# Side-chain changes in a minibinder against a ubiquinol-cytochrome c chaperone domain

The target is a ubiquinol-cytochrome c chaperone domain-containing protein from Alphaproteobacteria.

Target sequence: MRTYIRNIYKKIIEQSKKKFFFDVFFVPQKPETKIEIFQLNLIIVLWYMKKKKFKEDDITFLISIFLKDLELLCFEMGEAESRIPKKMRKMTENFYGRLISYSNQFDMILKKKKCEIIKRLRINFNDEKIQYDKYSKYLEMNIKHFNKIEKNDFENLSFYEFSK

Starting binder sequence: MLEEFKKLSPEEKRKKLDRMLKILKSDAKFFKENGFFDDEDDEILKELESEFEKAEDDDEELDELFEKFFSLRLALIAKIVGHI

A model of the two together, with the target as the first chain:
Amino acid sequence: MRTYIRNIYKKIIEQSKKKFFFDVFFVPQKPETKIEIFQLNLIIVLWYMKKKKFKEDDITFLISIFLKDLELLCFEMGEAESRIPKKMRKMTENFYGRLISYSNQFDMILKKKKCEIIKRLRINFNDEKIQYDKYSKYLEMNIKHFNKIEKNDFENLSFYEFSK
Amino acid sequence: MLEEFKKLSPEEKRKKLDRMLKILKSDAKFFKENGFFDDEDDEILKELESEFEKAEDDDEELDELFEKFFSLRLALIAKIVGHI
């Protein structure tokens, strides 16, 4: 059961390393902005799994893998062990907020309703050079792409190939 | 995750459990502030904190606490899943 979740997580990692985020969308190659890219790709998958009524335990497990990686990242960045719980609190709260907020925006995109996705991206990335119109299009194309994937096909997950 | 935890020394296990408890308490604060945290959740957290304070350097006891801490963390994450 859990093997396919770990495979999905690996695919999210692979997608988040694609060069177009940096070369076309101009996302800076900083730890915080790389985390932002990863969170967005992960949230697309989480939103899809919820929408297609995957077991909540599987969705929960995928989130738990990410939170463990955030803790490991704190160690790799040189955080003192005594400060890690506070750092994890901030990163976790930021992620939960993004998960709820972006999921709502993704629902509005599918319903062809007015949404604030570009505003959310600007706030969360906090960078003036990023091509938010292109990033927004990437998200829209992936939301539409994932919505067409049947639950039984999910183990062969692929993201929309933007760079073509 | 339990398998990696089992390989730790009792001292390392205690450090990890202490960190897990602090993260759980911080998560609980967030959930309480947003209305996702009920009295049953709070009682479970208090009981686990008490169990950890009384725990000895026994690998089996520390491994059981890890499972309980991890289960509570999953229960809190599940509340977020219910809202998306």
């Amino acid at each position: 059961m859990r093997t396919y979740i770990r495979n999905i997580y690996k695919k999210i990692i692979e997608q988040s390393k694609k060069k177009f985020f940096f070369d076309v969308f101009f996302v800076p190659q900083k730890p915080e902005t790389k985390i932002e890219i990863f969170q967005l790709n992960l949230i697309i998958v989480l939103w899809y799994m919820k929408k297609k009524k995957f077991k909540e335990d599987d969705i929960t497990f995928l989130i738990s893998i990410f939170l463990k990686d955030l803790e490991l990242l704190c160690f790799e960045m040189g955080e003192a062990e005594s400060r890690i719980p506070k750092k994890m609190r901030k990163m976790t709260e930021n992620f939960y907020g993004r998960l709820i907020s972006y999921s709502n925006q993704f629902d509005m995109i599918l319903k062809k309703k007015k949404c604030e996705i570009i505003k959310r991206l600007r706030i969360n990335f906090n960078d003036e050079k990023i091509q938010y119109d292109k990033y927004s299009k990437y998200l829209e194309m992936n939301i539409k792409h994932f919505n067409k994937i049947e639950k039984n096909d999910f183990e062969n997950l692929s993201f929309y190939e933007f760079s073509k | 995750m339990l398998e990696e935890f089992k390989k730790l020394s009792p001292e390392e296990k205690r450090k990890k459990l202490d960190r897990m408890l602090k993260i759980l308490k911080s998560d609980a604060k967030f959930f309480k502030e947003n209305g996702f945290f009920d009295d049953e959740d709070d009682e479970i957290l208090k009981e686990l904190e008490s169990e950890f304070e009384k725990a000895e350097d026994d690998d089996e006891e520390l491994d059981e606490l890890f499972e309980k801490f991890f289960s509570l963390r999953l229960a809190l994450i599940a509340k977020i899943v219910g809202h998306i």

All structures and binding effects described here are computed predictions rather than measurements.

## 1. Position 80

Changing binder isoleucine 80 to valine makes no real difference to predicted binding. The shorter side chain, in helix 4, keeps target Tyr96 but loses Leu99, a contact that appears dispensable or offset by new ones nearby. The starting design remains the current lead.

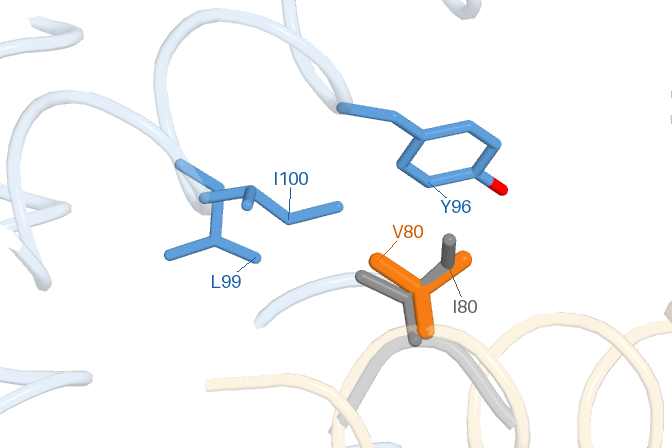
Isoleucine 80 to valine beside target Tyr96, Leu99 and Ile100, with the old side chain gray, the new one orange and target residues blue. These views use one predicted model apiece and draw its polar contacts as dashes; some don't hold up in repeat predictions, and the text doesn't count them.

## 2. Position 82

With glycine 82 to arginine, the modelled interface is far better than the current lead's. Glycine, in helix 4, only grazes target Lys50 and Glu56, whereas arginine lies against Glu56 and forms a salt bridge with it. This pairing plausibly explains the gain, along with new contacts from binder Ala78 and Ile84. The variant becomes the current lead.

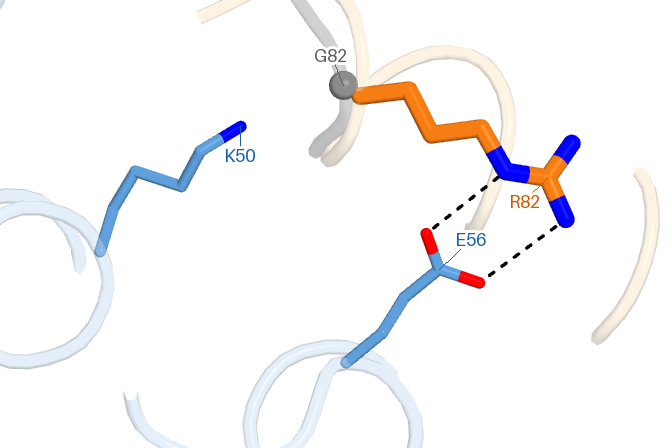
Glycine 82 to arginine, with target Lys50 and Glu56.

## 3. Positions 30 and 84

One would expect tighter binding from phenylalanine 30 to tyrosine combined with isoleucine 84 to methionine. In helix 2, either ring rests on target Glu93 and Tyr96. At the binder's C-terminus, flexible methionine trades target Ile100 for Leu46 and loses a backbone hydrogen bond to Lys50. Binder Lys15 also gains a salt bridge to target Glu81. Both changes are carried forward, their contributions unseparated here.

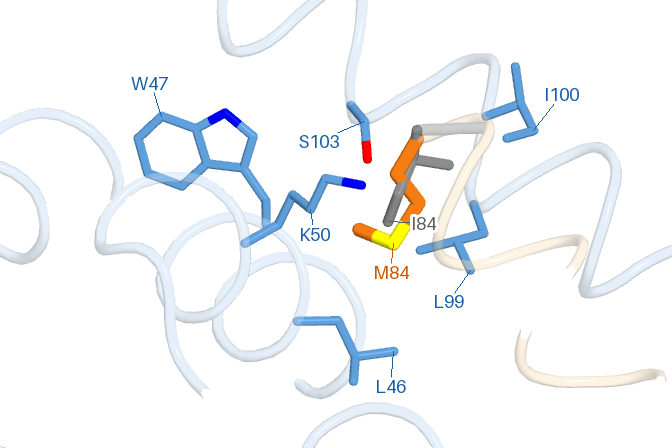
Isoleucine 84 to methionine, with target Leu46, Lys50, Leu99 and Ile100.

## 4. Positions 22 and 82

The outcome of lysine 22 to serine with arginine 82 to lysine is a large loss of predicted binding. Serine, in helix 2, still touches target Pro85. Lysine 82 still touches target Glu56 but forms no salt bridge, so arginine's reach may matter as well as its charge, although the serine could share the blame. Neither change is kept.

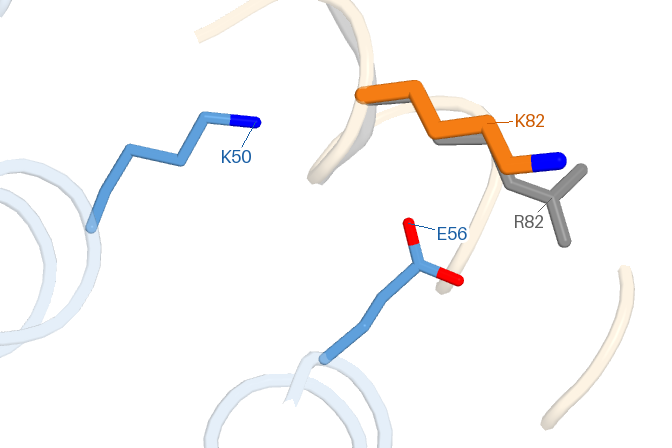
Arginine 82 to lysine, with target Lys50 and Glu56.

## 5. Positions 19 and 84

With arginine 19 to isoleucine and methionine 84 to tryptophan, the modelled interface is worse, and the current lead stands. Isoleucine, in helix 2, retains target Phe75 but cannot replace the salt bridge to Glu71. Tryptophan adds contacts with target Trp47 and Ile100 and hydrogen bonds to Lys50 and Ser103. The lost charge pair may outweigh these additions, or the bulky ring may itself be unfavorable.

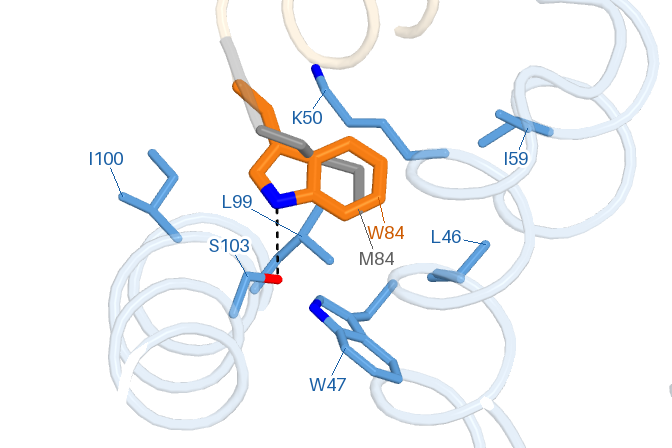
Methionine 84 to tryptophan, with target Leu46, Trp47, Lys50, Ile100 and Ser103.

## 6. Positions 31 and 82

The variant combining phenylalanine 31 to tyrosine with arginine 82 to glycine is expected to bind far more weakly and is set aside. Tyrosine, in helix 2, adds a hydrogen bond to target Tyr96, while glycine gives up the salt bridge to target Glu56. Given variant 2, removing the arginine is the likelier cause.

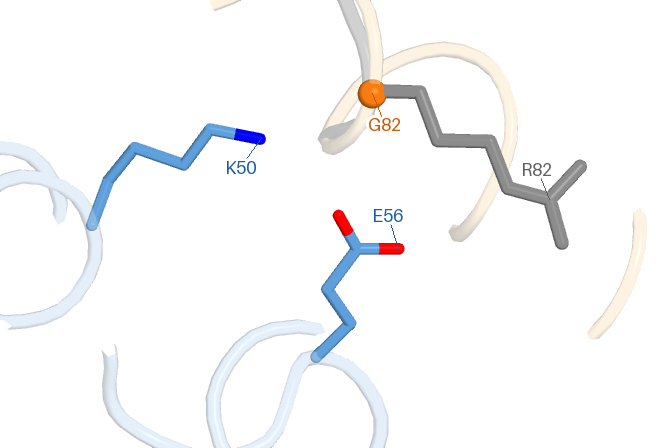
Arginine 82 to glycine, with target Lys50 and Glu56.

## 7. Positions 31 and 84

Phenylalanine 31 to leucine with methionine 84 to asparagine brings a large predicted loss, and neither is kept. The variant cannot be placed reliably on the target, so its contacts are unknown. It may suffer from losing the ring beside target Tyr96, from putting a polar amide near target Leu46 and Leu99, or from both.

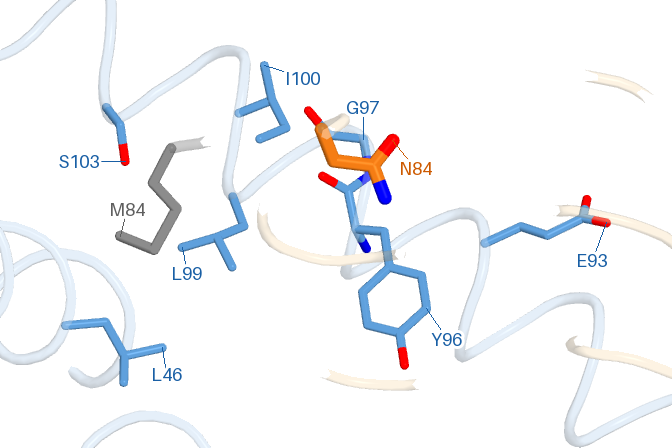
Methionine 84 to asparagine, overlaid on the earlier design's pose, with target Leu46, Leu99, Ile100 and Ser103.

## 8. Positions 15 and 19

The computed interface for lysine 15 to isoleucine with arginine 19 to glutamate is far worse, leaving the current lead in place. These helix 2 positions lose their salt bridges to target Glu81 and Glu71, respectively, along with packing on Phe75, and the new glutamate sits close to Glu81. This acidic patch appears to favor positive partners.

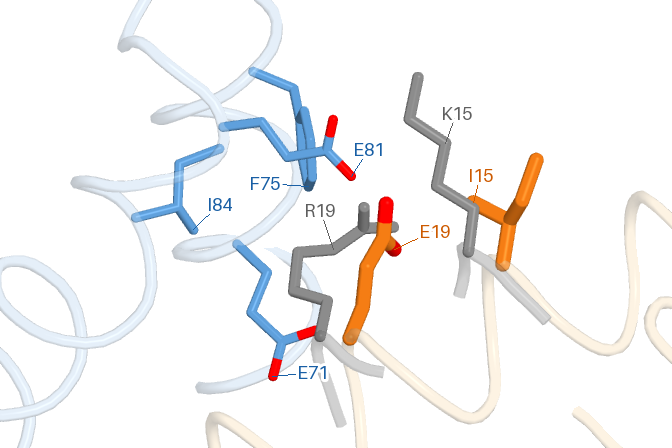
Arginine 19 to glutamate and lysine 15 to isoleucine, with target Glu71, Phe75, Glu81 and Ile84.

## 9. Positions 26 and 29

One would expect serine 26 to glycine with lysine 29 to aspartate to tighten binding. Both helix 2 positions face target Arg89. Aspartate replaces a like-charge encounter with a salt bridge, while glycine largely withdraws from contact. The charge reversal is an appealing explanation, but glycine may help by making room. Both changes enter the current lead.

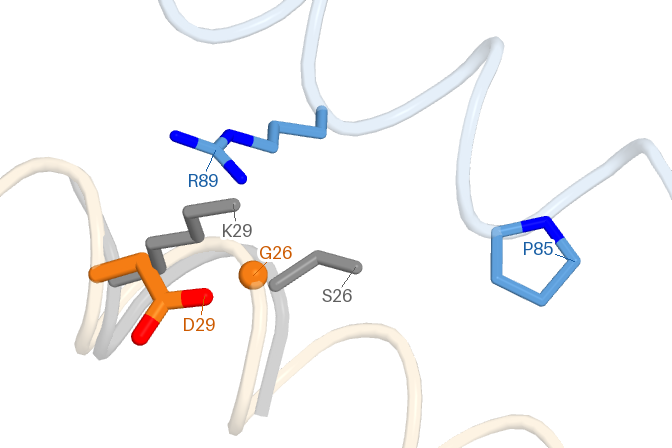
Lysine 29 to aspartate and serine 26 to glycine, with target Pro85 and Arg89.

## 10. Positions 22 and 23

The outcome of lysine 22 to glutamate with isoleucine 23 to valine is a loss of predicted binding. Both helix 2 residues still touch target Pro85, but the shorter valine no longer reaches Met88. Binder Lys15 also loses its salt bridge to target Glu81. Either change could be responsible, and both are dropped.

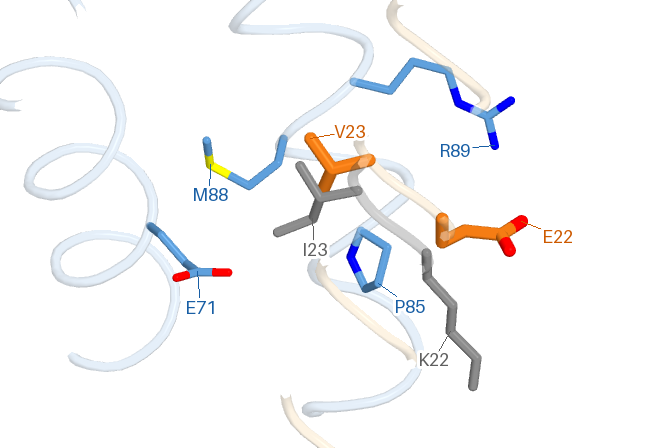
Isoleucine 23 to valine and lysine 22 to glutamate, with target Glu71, Pro85, Met88 and Arg89.

## 11. Position 30

With tyrosine 30 to phenylalanine, the modelled interface about equals the current lead's. Both rings lie against target Glu93 and Tyr96, so the hydroxyl seems to add little. By inference, methionine 84 probably supplies the gain in variant 3. The current lead keeps its tyrosine.

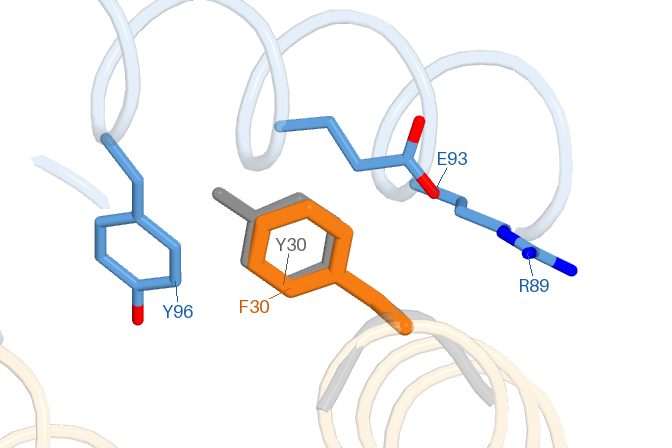
Tyrosine 30 to phenylalanine, with target Arg89, Glu93 and Tyr96.

## 12. Positions 23 and 30

Isoleucine 23 to valine with tyrosine 30 to phenylalanine is expected to weaken binding and is not adopted. The ring keeps its contacts, but valine again loses target Met88, and binder Lys15 again parts from target Glu81. Because the ring change alone is neutral, the valine is the probable cause, despite being only one carbon smaller.

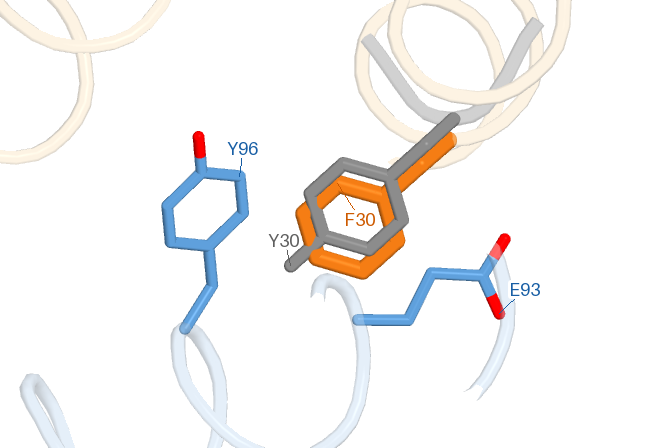
Tyrosine 30 to phenylalanine, with target Glu93 and Tyr96.

## 13. Positions 31 and 78

Phenylalanine 31 to isoleucine with alanine 78 to leucine produces a large predicted loss. Isoleucine makes no steady contact where the ring meets target Tyr96. Leucine, in helix 4, reaches target Thr60 as well as Glu56, yet binder Ile77 and Met84 lose target Ser64 and Lys50, respectively. The missing ring, crowding along helix 4, or both may be responsible. Neither change is kept.

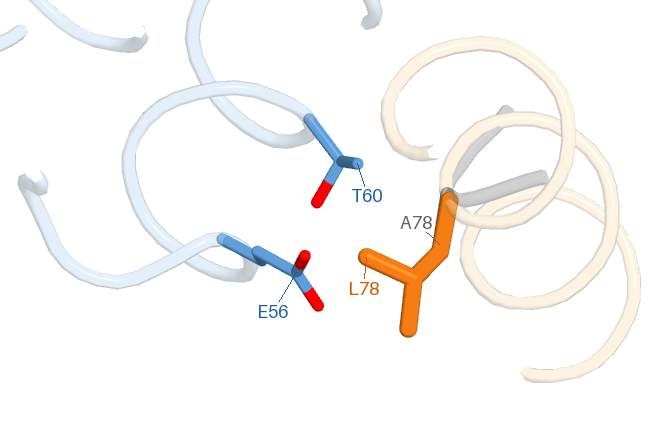
Alanine 78 to leucine, with target Glu56 and Thr60.

## 14. Position 27

The computed interface for aspartate 27 to serine is worse, so aspartate stays. This helix 2 residue only brushes target Thr92, and serine has no stable contact, which does little to explain the result. The effect may be indirect, since binder Lys15 and Arg73 lose target Glu81 and Leu67, respectively.

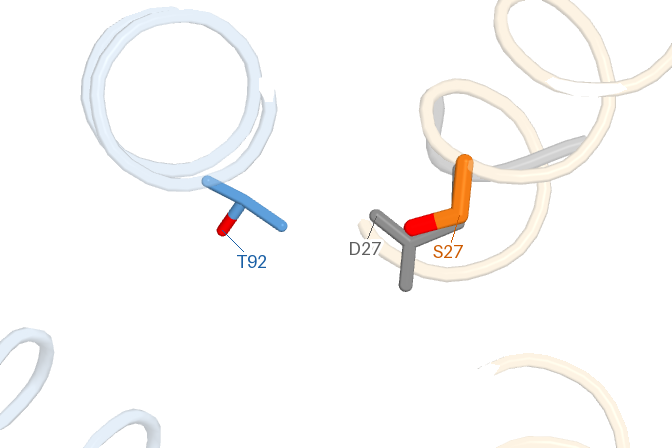
Aspartate 27 to serine, with target Thr92.

## 15. Positions 1 and 77

One would expect far weaker binding from methionine 1 to tyrosine with isoleucine 77 to phenylalanine. The N-terminal residue touches target Lys68 either way. Phenylalanine, in helix 4, keeps target Thr60, Ile63, Ser64 and Leu67 and adds Tyr96. Although other contacts also appear, binder Arg73 and Met84 lose target Leu67 and Lys50, suggesting that the ring disturbs a close fit. The changes are not tested separately, and both are dropped.

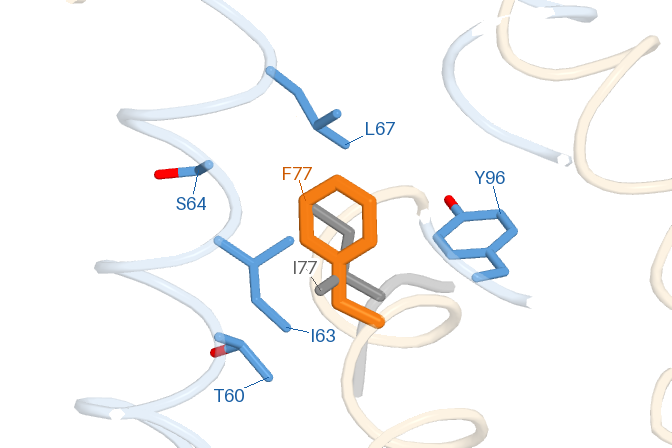
Isoleucine 77 to phenylalanine, with target Thr60, Ile63, Ser64, Leu67 and Tyr96.

## 16. Positions 30 and 84

The outcome of tyrosine 30 to phenylalanine with methionine 84 to arginine is a large loss of predicted binding, and the current lead stands. The ring change is neutral alone, which implicates arginine. It keeps methionine's partners and adds hydrogen bonds, but a positive charge beside target Lys50 and the nonpolar Leu46 and Leu99 probably costs more than those bonds return.

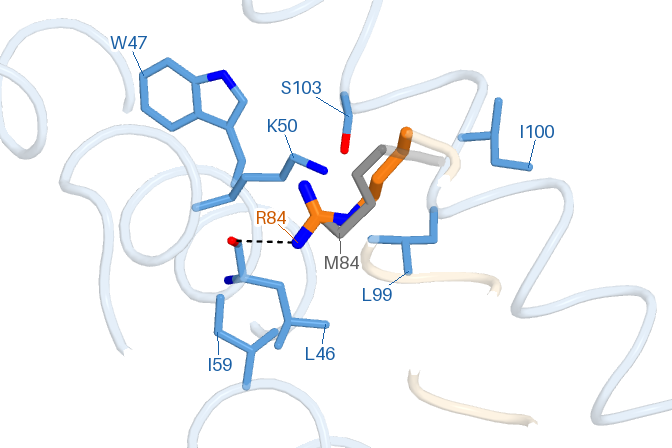
Methionine 84 to arginine, with target Leu46, Trp47, Lys50 and Leu99.

## 17. Position 19

With arginine 19 to histidine, the modelled interface is worse, and arginine is retained. Histidine keeps target Phe75 and Ile84 and adds Pro85, but, being shorter and mostly uncharged, it loses the salt bridges to Glu71 and Glu81. As variant 5 also suggests, packing alone seems insufficient here.

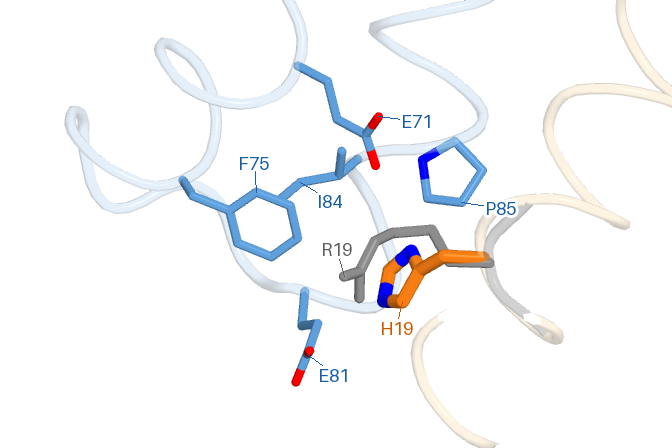
Arginine 19 to histidine, with target Glu71, Phe75, Glu81, Ile84 and Pro85.

## What the predictions favor

The best design overall is variant 9, predicted to bind far better than the start and modelled with a confident interface. It carries serine 26 to glycine, lysine 29 to aspartate, phenylalanine 30 to tyrosine, glycine 82 to arginine and isoleucine 84 to methionine.

Final binder sequence: MLEEFKKLSPEEKRKKLDRMLKILKGDADYFKENGFFDDEDDEILKELESEFEKAEDDDEELDELFEKFFSLRLALIAKIVRHM

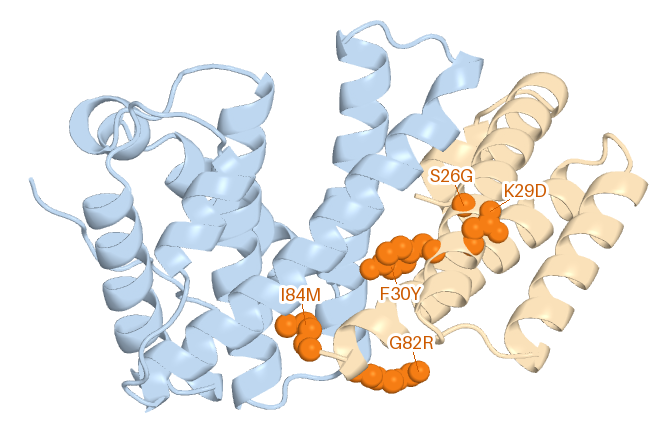
The final complex, with the target pale blue, the binder pale orange and side chains that differ from the start as orange spheres.

The predictions favor complementary charges along binder helices 2 and 4. The clearest cases are Arg82 against target Glu56 and Arg19 against target Glu71 and Glu81, each supported by a single change. Binder Lys15 near target Glu81, and binder Asp29 with Gly26 near target Arg89, fit the same pattern but are tested only in pairs. Binder Asp27 is worth keeping despite its slight contact.

For packing, the predictions favor isoleucine at 23 to reach target Met88, and methionine at 84 against target Leu46 and Leu99. Position 30 accepts phenylalanine or tyrosine. Paired changes suggest, less firmly, keeping an aromatic ring at 31 against target Tyr96, isoleucine at 77 and a small residue at 78.

The predictions argue against breaking the arginine salt bridges, bringing like charges together, or placing a positive charge at the binder's last residue. Extra bulk at 77, 78 or 84 also calls for caution, since variants that gain contacts this way are still predicted to bind more weakly.